# Pairing with a strand and covering its hydrophobic neighbours

This site on a gammaproteobacterial alpha/beta hydrolase poses a double chemical problem. An exposed strand needs backbone hydrogen-bond partners, while the nonpolar side chains around it need shelter from water.

Target sequence: YPQQKTFDVQKRAYDYTPTPSAEFQAQGKYKYGGADQFIAFLNNELKPEIAKQFPINSQQQSLYGHSFGGLFVLYHFFQKPTAFQRYFAASPSLWFDQGMLFGELEQWQSQKQTVFAMLMTTGGT

Starting minibinder, 67 residues: HRDGFDWVALRFELLDPDGRRQALVVVVNPDPDGGYDVALKILEAPADESPEDVWRRAEAIARALLQ

Here is the predicted structure of the unmutated complex.
Amino acid sequence: YPQQKTFDVQKRAYDYTPTPSAEFQAQGKYKYGGADQFIAFLNNELKPEIAKQFPINSQQQSLYGHSFGGLFVLYHFFQKPTAFQRYFAASPSLWFDQGMLFGELEQWQSQKQTVFAMLMTTGGT
Amino acid sequence: HRDGFDWVALRFELLDPDGRRQALVVVVNPDPDGGYDVALKILEAPADESPEDVWRRAEAIARALLQ
């Protein structure tokens, strides 16, 4: 029960983060770097199965995430921007690996985009 | 109460020939055996639902399934 809760936090840290630098991983509390596998699961296994079972509107699919999940949403967007039509990242953990995604975020903000909603909250209290 | 709760959810708007606006929310949980567990919930999704309400409902589902 408490051990399962700790495991869940560790596994989510792995699933939601890109592969970090060796220095960041060595100093990190959790194992990181599972995000590419999670992206593949979502797009190659989960979404096709959902589309078989439910009458989804393929033009209105959204990805949401908070904290490390928010970081994952940004990472997914930079890897496969057309996989979803809306991306919501709340309190994304942009500090991860010395700001590895910050440059991509700035570059994206300077471009014309078909993807729009990026919710970044300051509710860190 | 704290911001450190990590979660990811997917939302799919559903095609509804009966005029009901519904959405499917999918939360992906860690599987102790090294895979992913998936939980689903269908919601009524009125056309004027605010982005804040959409996000709040997704968070509530994630908290219920990840606790």
């Amino acid at each position: 029960y408490p051990q399962q809760k700790t495991f869940d936090v560790q596994k989510r840290a792995y699933d939601y983060t890109p592969t970090p630098s060796a220095e960041f991983q060595a100093q990190g509390k959790y194992k990181y770097g599972g995000a590419d596998q999670f992206i593949a699961f979502l797009n190659n296994e989960l979404k096709p199965e959902i589309a078989k079972q439910f009458p989804i509107n393929s033009q209105q699919q959204s990805l949401y995430g908070h904290s490390f999940g928010g970081l994952f949403v940004l990472y997914h967007f930079f890897q496969k921007p057309t996989a979803f039509q809306r991306y919501f990242a709340a309190s994304p953990s942009l500090w991860f690996d010395q700001g590895m995604l910050f440059g991509e975020l700035e570059q994206w903000q300077s471009q014309k985009q078909t993807v729009f909603a990026m919710l970044m909250t300051t509710g860190g209290t | 109460h704290r911001d450190g709760f990590d979660w990811v959810a997917l939302r799919f708007e559903l095609l509804d020939p009966d005029g009901r606006r519904q959405a499917l929310v999918v939360v992906v949980n860690p599987d102790p055996d090294g895979g992913y567990d998936v939980a689903l919930k269908i919601l009524e999704a009125p056309a004027d639902e605010s982005p804040e309400d959409v996000w709040r409902r997704a968070e509530a589902i994630a908290r219920a399934l990840l606790q």

All structures and binding effects here are computed predictions, not experimental findings. Each design is compared with the parent sequence, the best one so far.

## The paired strand

Binder W7 lies against target Y64, G65 and H66, and binder L10 sits among target L42, L46, L63 and F84. If W7L+L10F were built, would it be expected to bind better than the parent sequence?

Probably not; it would fall short. L7 keeps its backbone bond but rests only on target Y64, while F10 retains the same neighbours. Lost aromatic surface or crowding could be responsible.

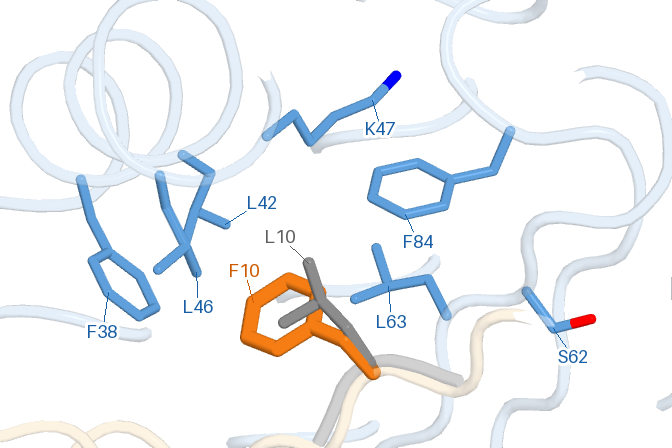
L10F among target L42, L46, L63 and F84, with the old side chain gray, the new one orange and target residues blue. Throughout, dashed lines are the polar contacts of just the one model drawn; the text follows the consensus of the predictions, so the two can differ.

Binder F5 bonds through its backbone to target H66, binder E13 pairs with target N57 and Q60, and binder L14 touches target I56. Can F5N+E13D+L14E out-bind the parent sequence?

No, it is predicted to fall far short. D13 gains a salt bridge to target R86, but E14 shifts from target I56 to P55 and nearby nonpolar contacts disappear. Charge may suit this patch poorly.

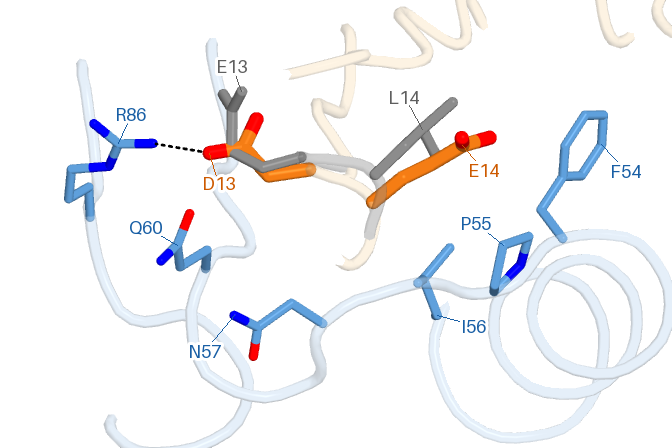
E13D and L14E near target P55, I56, Q60 and R86.

Binder D6 hydrogen-bonds to target S67 and the F68 backbone, and binder Y36 meets target D15, F38 and F41. Does binding survive D6E+Y36W intact?

Yes, predicted binding is about the same. E6 loses those bonds, while W36 adds one to target D15. The effects may be small or may cancel.

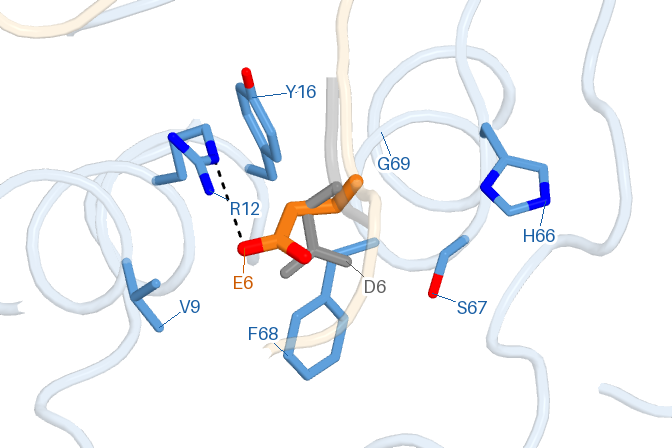
D6E beside target R12, Y16, S67 and F68.

Binder W7 and R11 both touch target Y64, while binder Y36 covers target F38 and F41. Does W7Y+R11W+Y36F make the association less stable?

No, modelled stability is similar. Each replacement keeps its predecessor's partners, suggesting that these positions accept various rings.

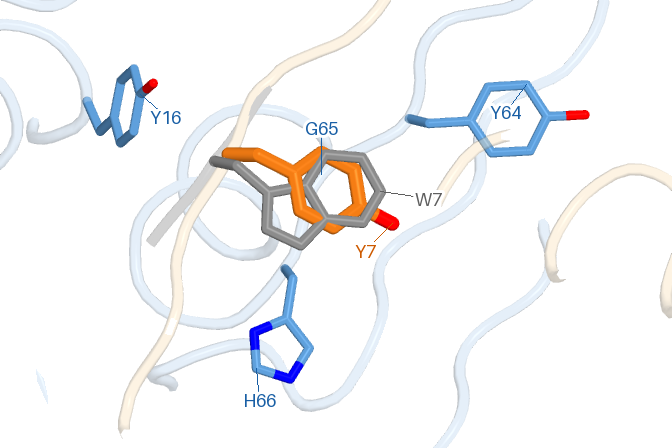
W7Y alongside target Y64, G65 and H66.

## The loop and the hydrophobic pockets

Besides its hydrogen bonds, binder D6 rests against target R12, Y16 and F68; binder L66 only grazes that arginine. Would D6I+L66I be expected to beat the parent sequence?

Probably not; they would be even. I6 keeps those neighbours without the side-chain hydrogen bonds, and I66 settles against target R12. The aspartate's bonds again look dispensable.

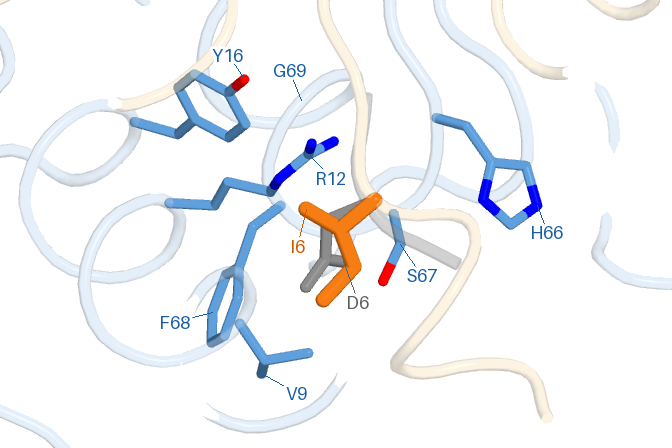
D6I near target R12, Y16, S67 and F68.

Binder L10 occupies the pocket lined by target L42, L46, L63 and F84. Can L10R bind more tightly than the parent sequence?

No, its predicted binding is far worse. No reliable placement of the binder emerges, plausibly because burying a charge in this oily pocket is costly.

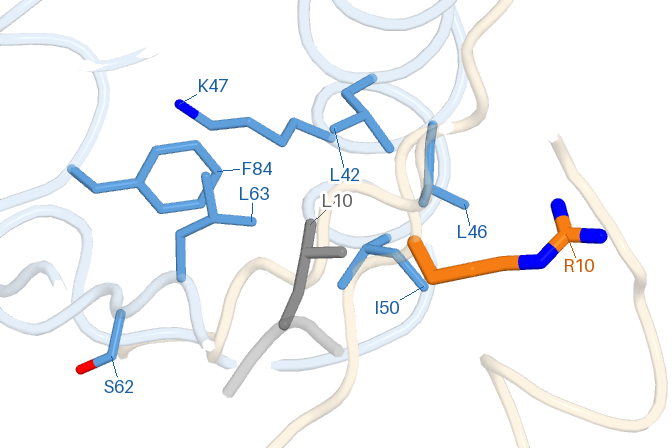
L10R laid onto the parent's pose, among target L42, L46, L63 and F84.

Binder F5 bonds to target H66, binder R11 touches target Y64, and binder F12 meets target K47, I50, I56 and Q61. Does binding withstand F5W+R11M+F12Y?

Yes, in the prediction it holds level. Y12 loses only target K47, and W5 and M11 keep their backbone bonds, which probably depend little on these side chains.

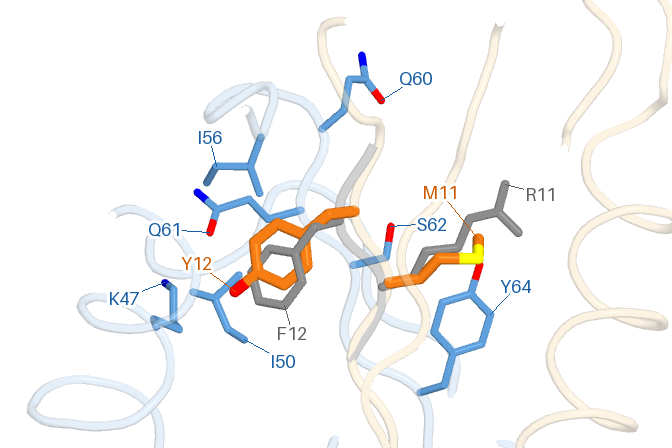
F12Y and R11M with target K47, I50, I56 and Y64.

## The binder's outer strands and helix

Binder L24 and L40 share target F54, with L24 also reaching target I50; binder F5 bonds to target H66. Does F5R+L24Y+L40P destabilize the association?

Yes, computed stability drops sharply. R5 and Y24 keep their contacts, but P40 has no lasting partner. Proline lacks a backbone NH and may disrupt the third strand, though its effect is not isolated.

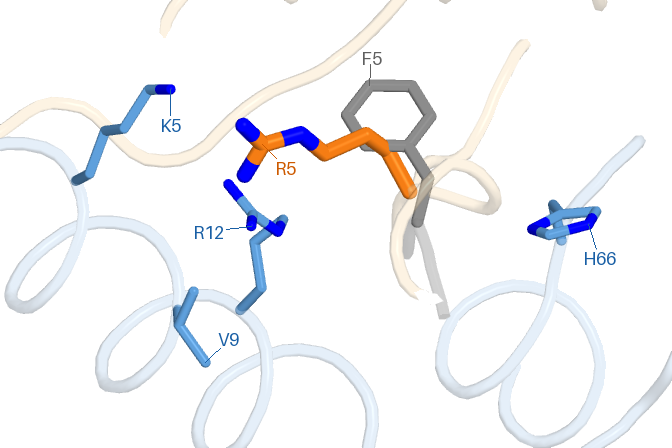
F5R near target K5, V9, R12 and H66.

Binder L40 touches target F54, and W55 on the binder's helix meets target Y64 and A90. If built, would L40M+W55F be expected to bind better than the parent sequence?

Most likely, yes, and both substitutions are carried forward. M40 adds target I50, and F55 adds target F88. The flexible chain, the smaller ring or both may fit more closely.

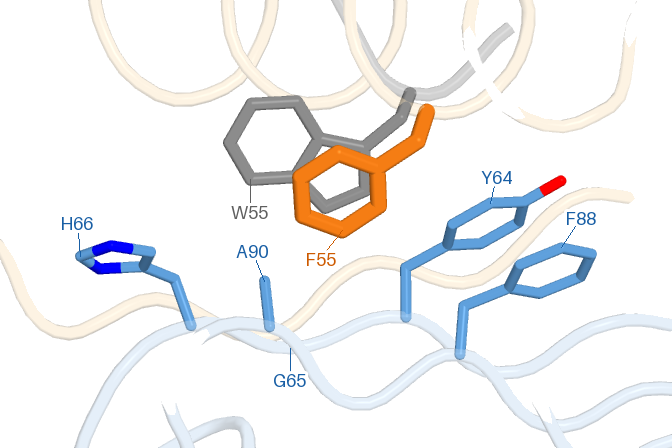
W55F beside target Y64, F88 and A90.

Binder W7 spans target Y64 to H66, and binder F55 covers target Y64, F88 and A90. Can W7N+F55V out-bind the parent sequence?

No, it is predicted to fall short. N7 only skims the target, and V55 loses target A90. Both smaller side chains probably bury less surface.

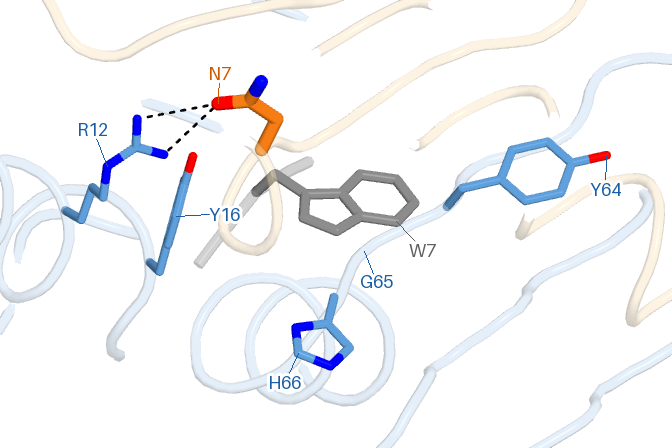
W7N with target Y16, Y64, G65 and H66.

## Along the strand and its flanks

G4, in a binder loop, just brushes target S67. Does binding survive G4D intact?

Yes, modelled binding is about unchanged, so the parent stays. D4 finds no steady partner and presumably faces water.

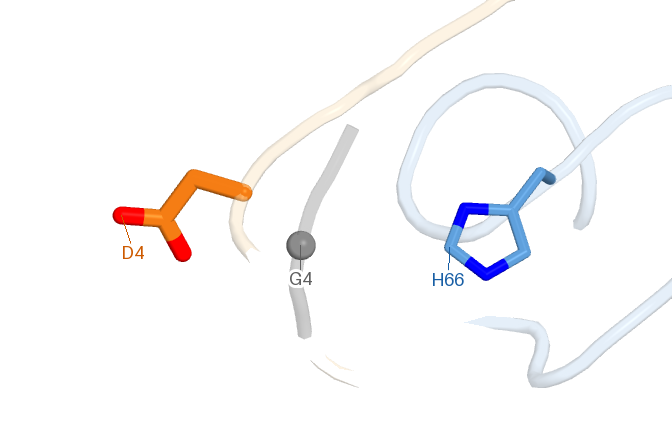
G4D near target H66.

Binder F12 lies among target K47, I50, I56 and Q61, and binder L24 covers target I50 and F54. Does F12A+L24H make the complex less stable?

Yes, predicted stability falls. A12 reaches only target I56, and H24 loses steady contact, probably leaving this nonpolar patch poorly covered.

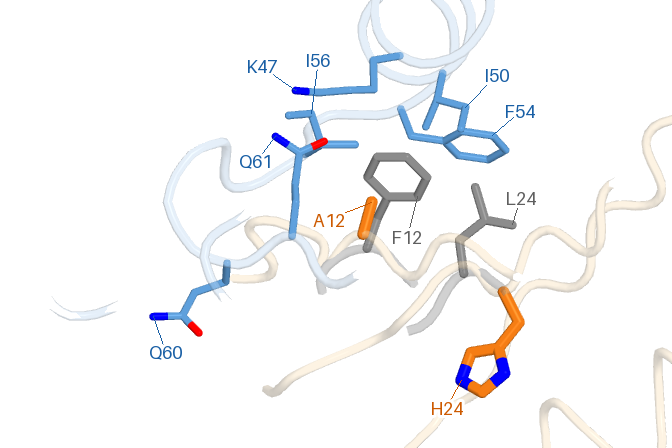
F12A and L24H beside target I50, F54 and I56.

Binder V8 nestles among target Y16, F38, G69 and F72, binder R11 pairs with target S62, and binder E59 has no regular partner. Would V8Y+R11I+E59L be expected to surpass the parent sequence?

Probably not; it would fall far short. L59 reaches target Y64, but Y8 and I11 hardly engage. Tyrosine may be too bulky here, prying the strands apart, though no design tests it alone.

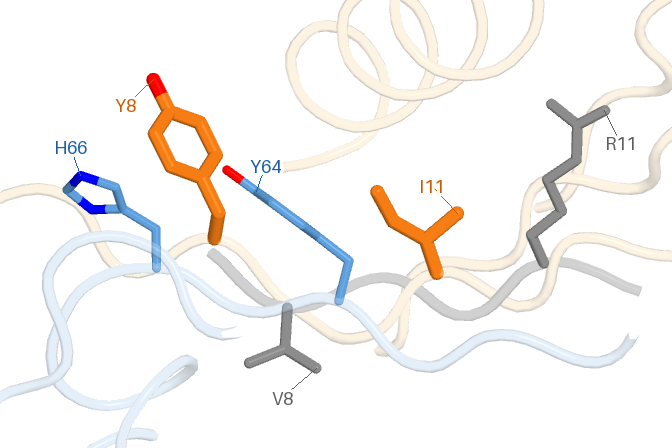
V8Y and R11I near target Y64 and H66, with the old binder laid onto the new pose.

Binder V8 has target Y16, F38, G69 and F72 around it. Can V8I out-bind the parent sequence?

No, the prediction is a tie. I8 keeps all but target F72, so an extra carbon seems tolerable without helping.

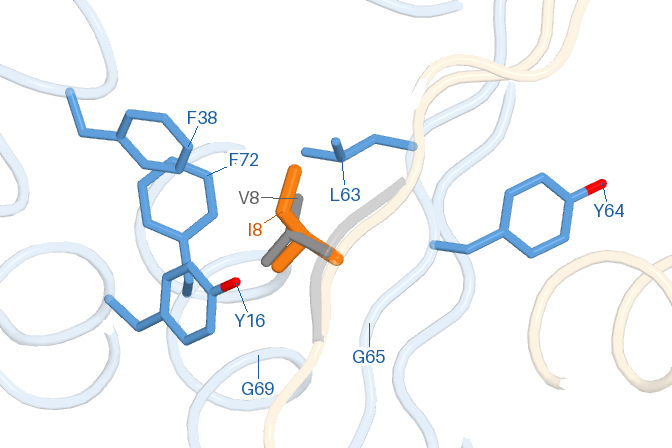
V8I among target Y16, F38, G69 and F72.

## The target's aromatic surfaces and loop

A58, on the binder's helix, scarcely reaches target Y64. Does binding come through A58V intact?

Yes, and it is predicted to improve, so A58V joins the parent sequence. V58 rests against target Y64, although binder V54 loses that contact. The larger side chain probably fills a gap beside the ring.

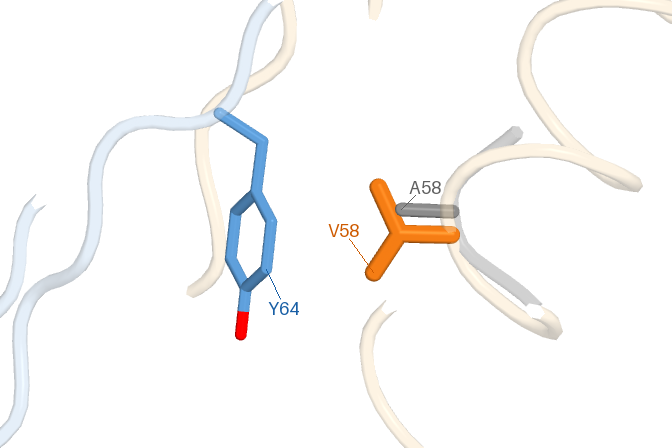
A58V beside target Y64.

V38, on the binder's third strand, touches target L46. Does V38I make the association less stable?

No, computed stability is much the same. I38 also reaches target F41, but the added contact brings no evident benefit.

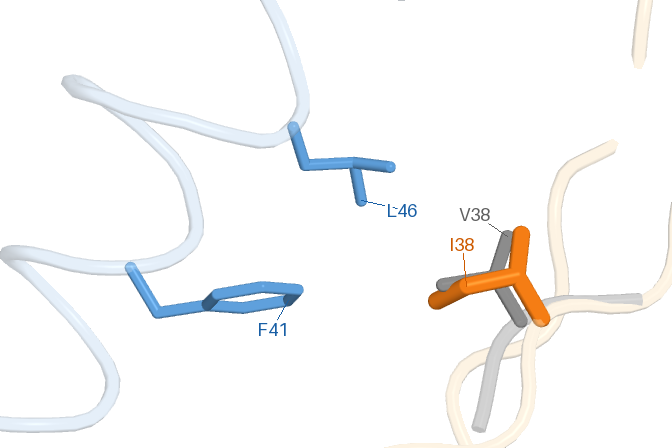
V38I with target F41 and L46.

Binder L15 pairs with the backbone of target P55 and lies against target P55, I56 and N57. If built, would L15E be expected to beat the parent sequence?

Probably not; they would be even. E15 keeps the backbone bond and its contact with target N57. This strand end may be exposed enough to tolerate charge.

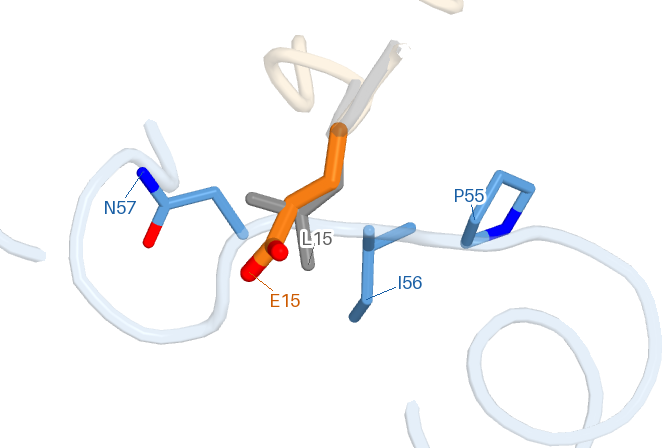
L15E alongside target P55, I56 and N57.

Binder G4 now grazes target V9 and R12, binder L14 touches target I56, and binder A64 has no steady partner. Can G4D+L14F+A64E out-bind the parent sequence?

Yes, it is predicted to, and all three substitutions are kept. F14 spreads across target F54, P55 and I56, D4 merely brushes target H66, and E64 stays free. Broader nonpolar coverage is a plausible reason, but L14F is never tested alone.

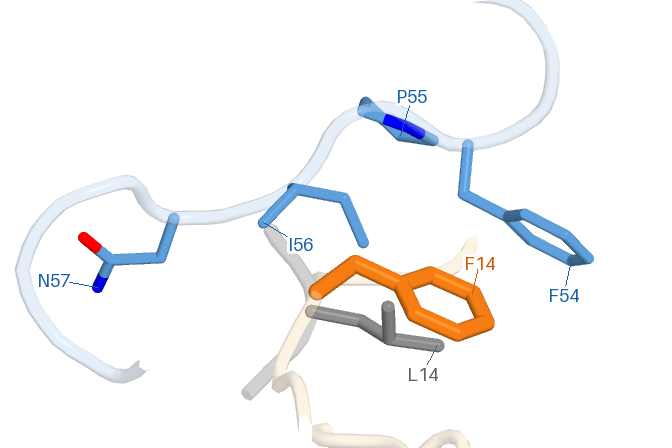
L14F beside target F54, P55 and I56.

## What the site asks of a binder

The best design carries G4D+L14F+L40M+W55F+A58V+A64E. It is predicted to bind far better than the start, with a confidently modelled interface.

Final sequence: HRDDFDWVALRFEFLDPDGRRQALVVVVNPDPDGGYDVAMKILEAPADESPEDVFRRVEAIARELLQ

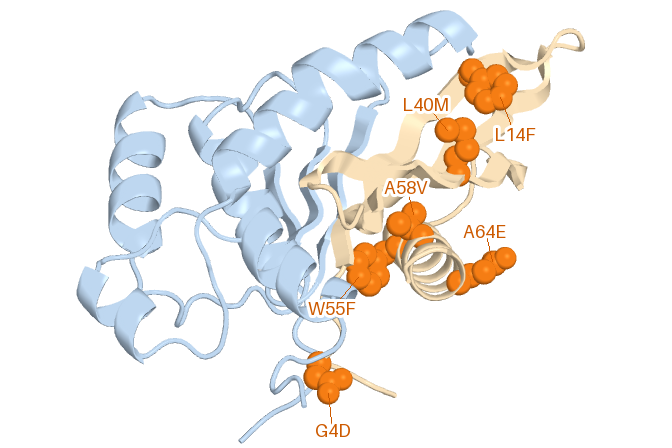
The final complex, with the target pale blue, the binder pale orange and side chains that differ from the start as orange spheres.

The predictions favor a binder strand whose positions 7, 9, 11 and 13 pair with the target backbone between H66 and N57. Its side chains should be aromatic at 7 and 12, compact and aliphatic at 8, leucine at 10, and hydrophobic at 14, where the best design has phenylalanine.

They also favor nonpolar binder residues at 24 and 40 over target I50 and F54, with methionine at 40 accompanied by phenylalanine at 55, and valine at 58 against target Y64. Binder positions 4, 6, 15 and 36 appear more forgiving.

The clearest thing to avoid is a buried charge at binder position 10. Designs with several substitutions also argue against charge at 14, a bulky ring at 8, proline at 40 and small replacements for the rings at 7, 12 and 55.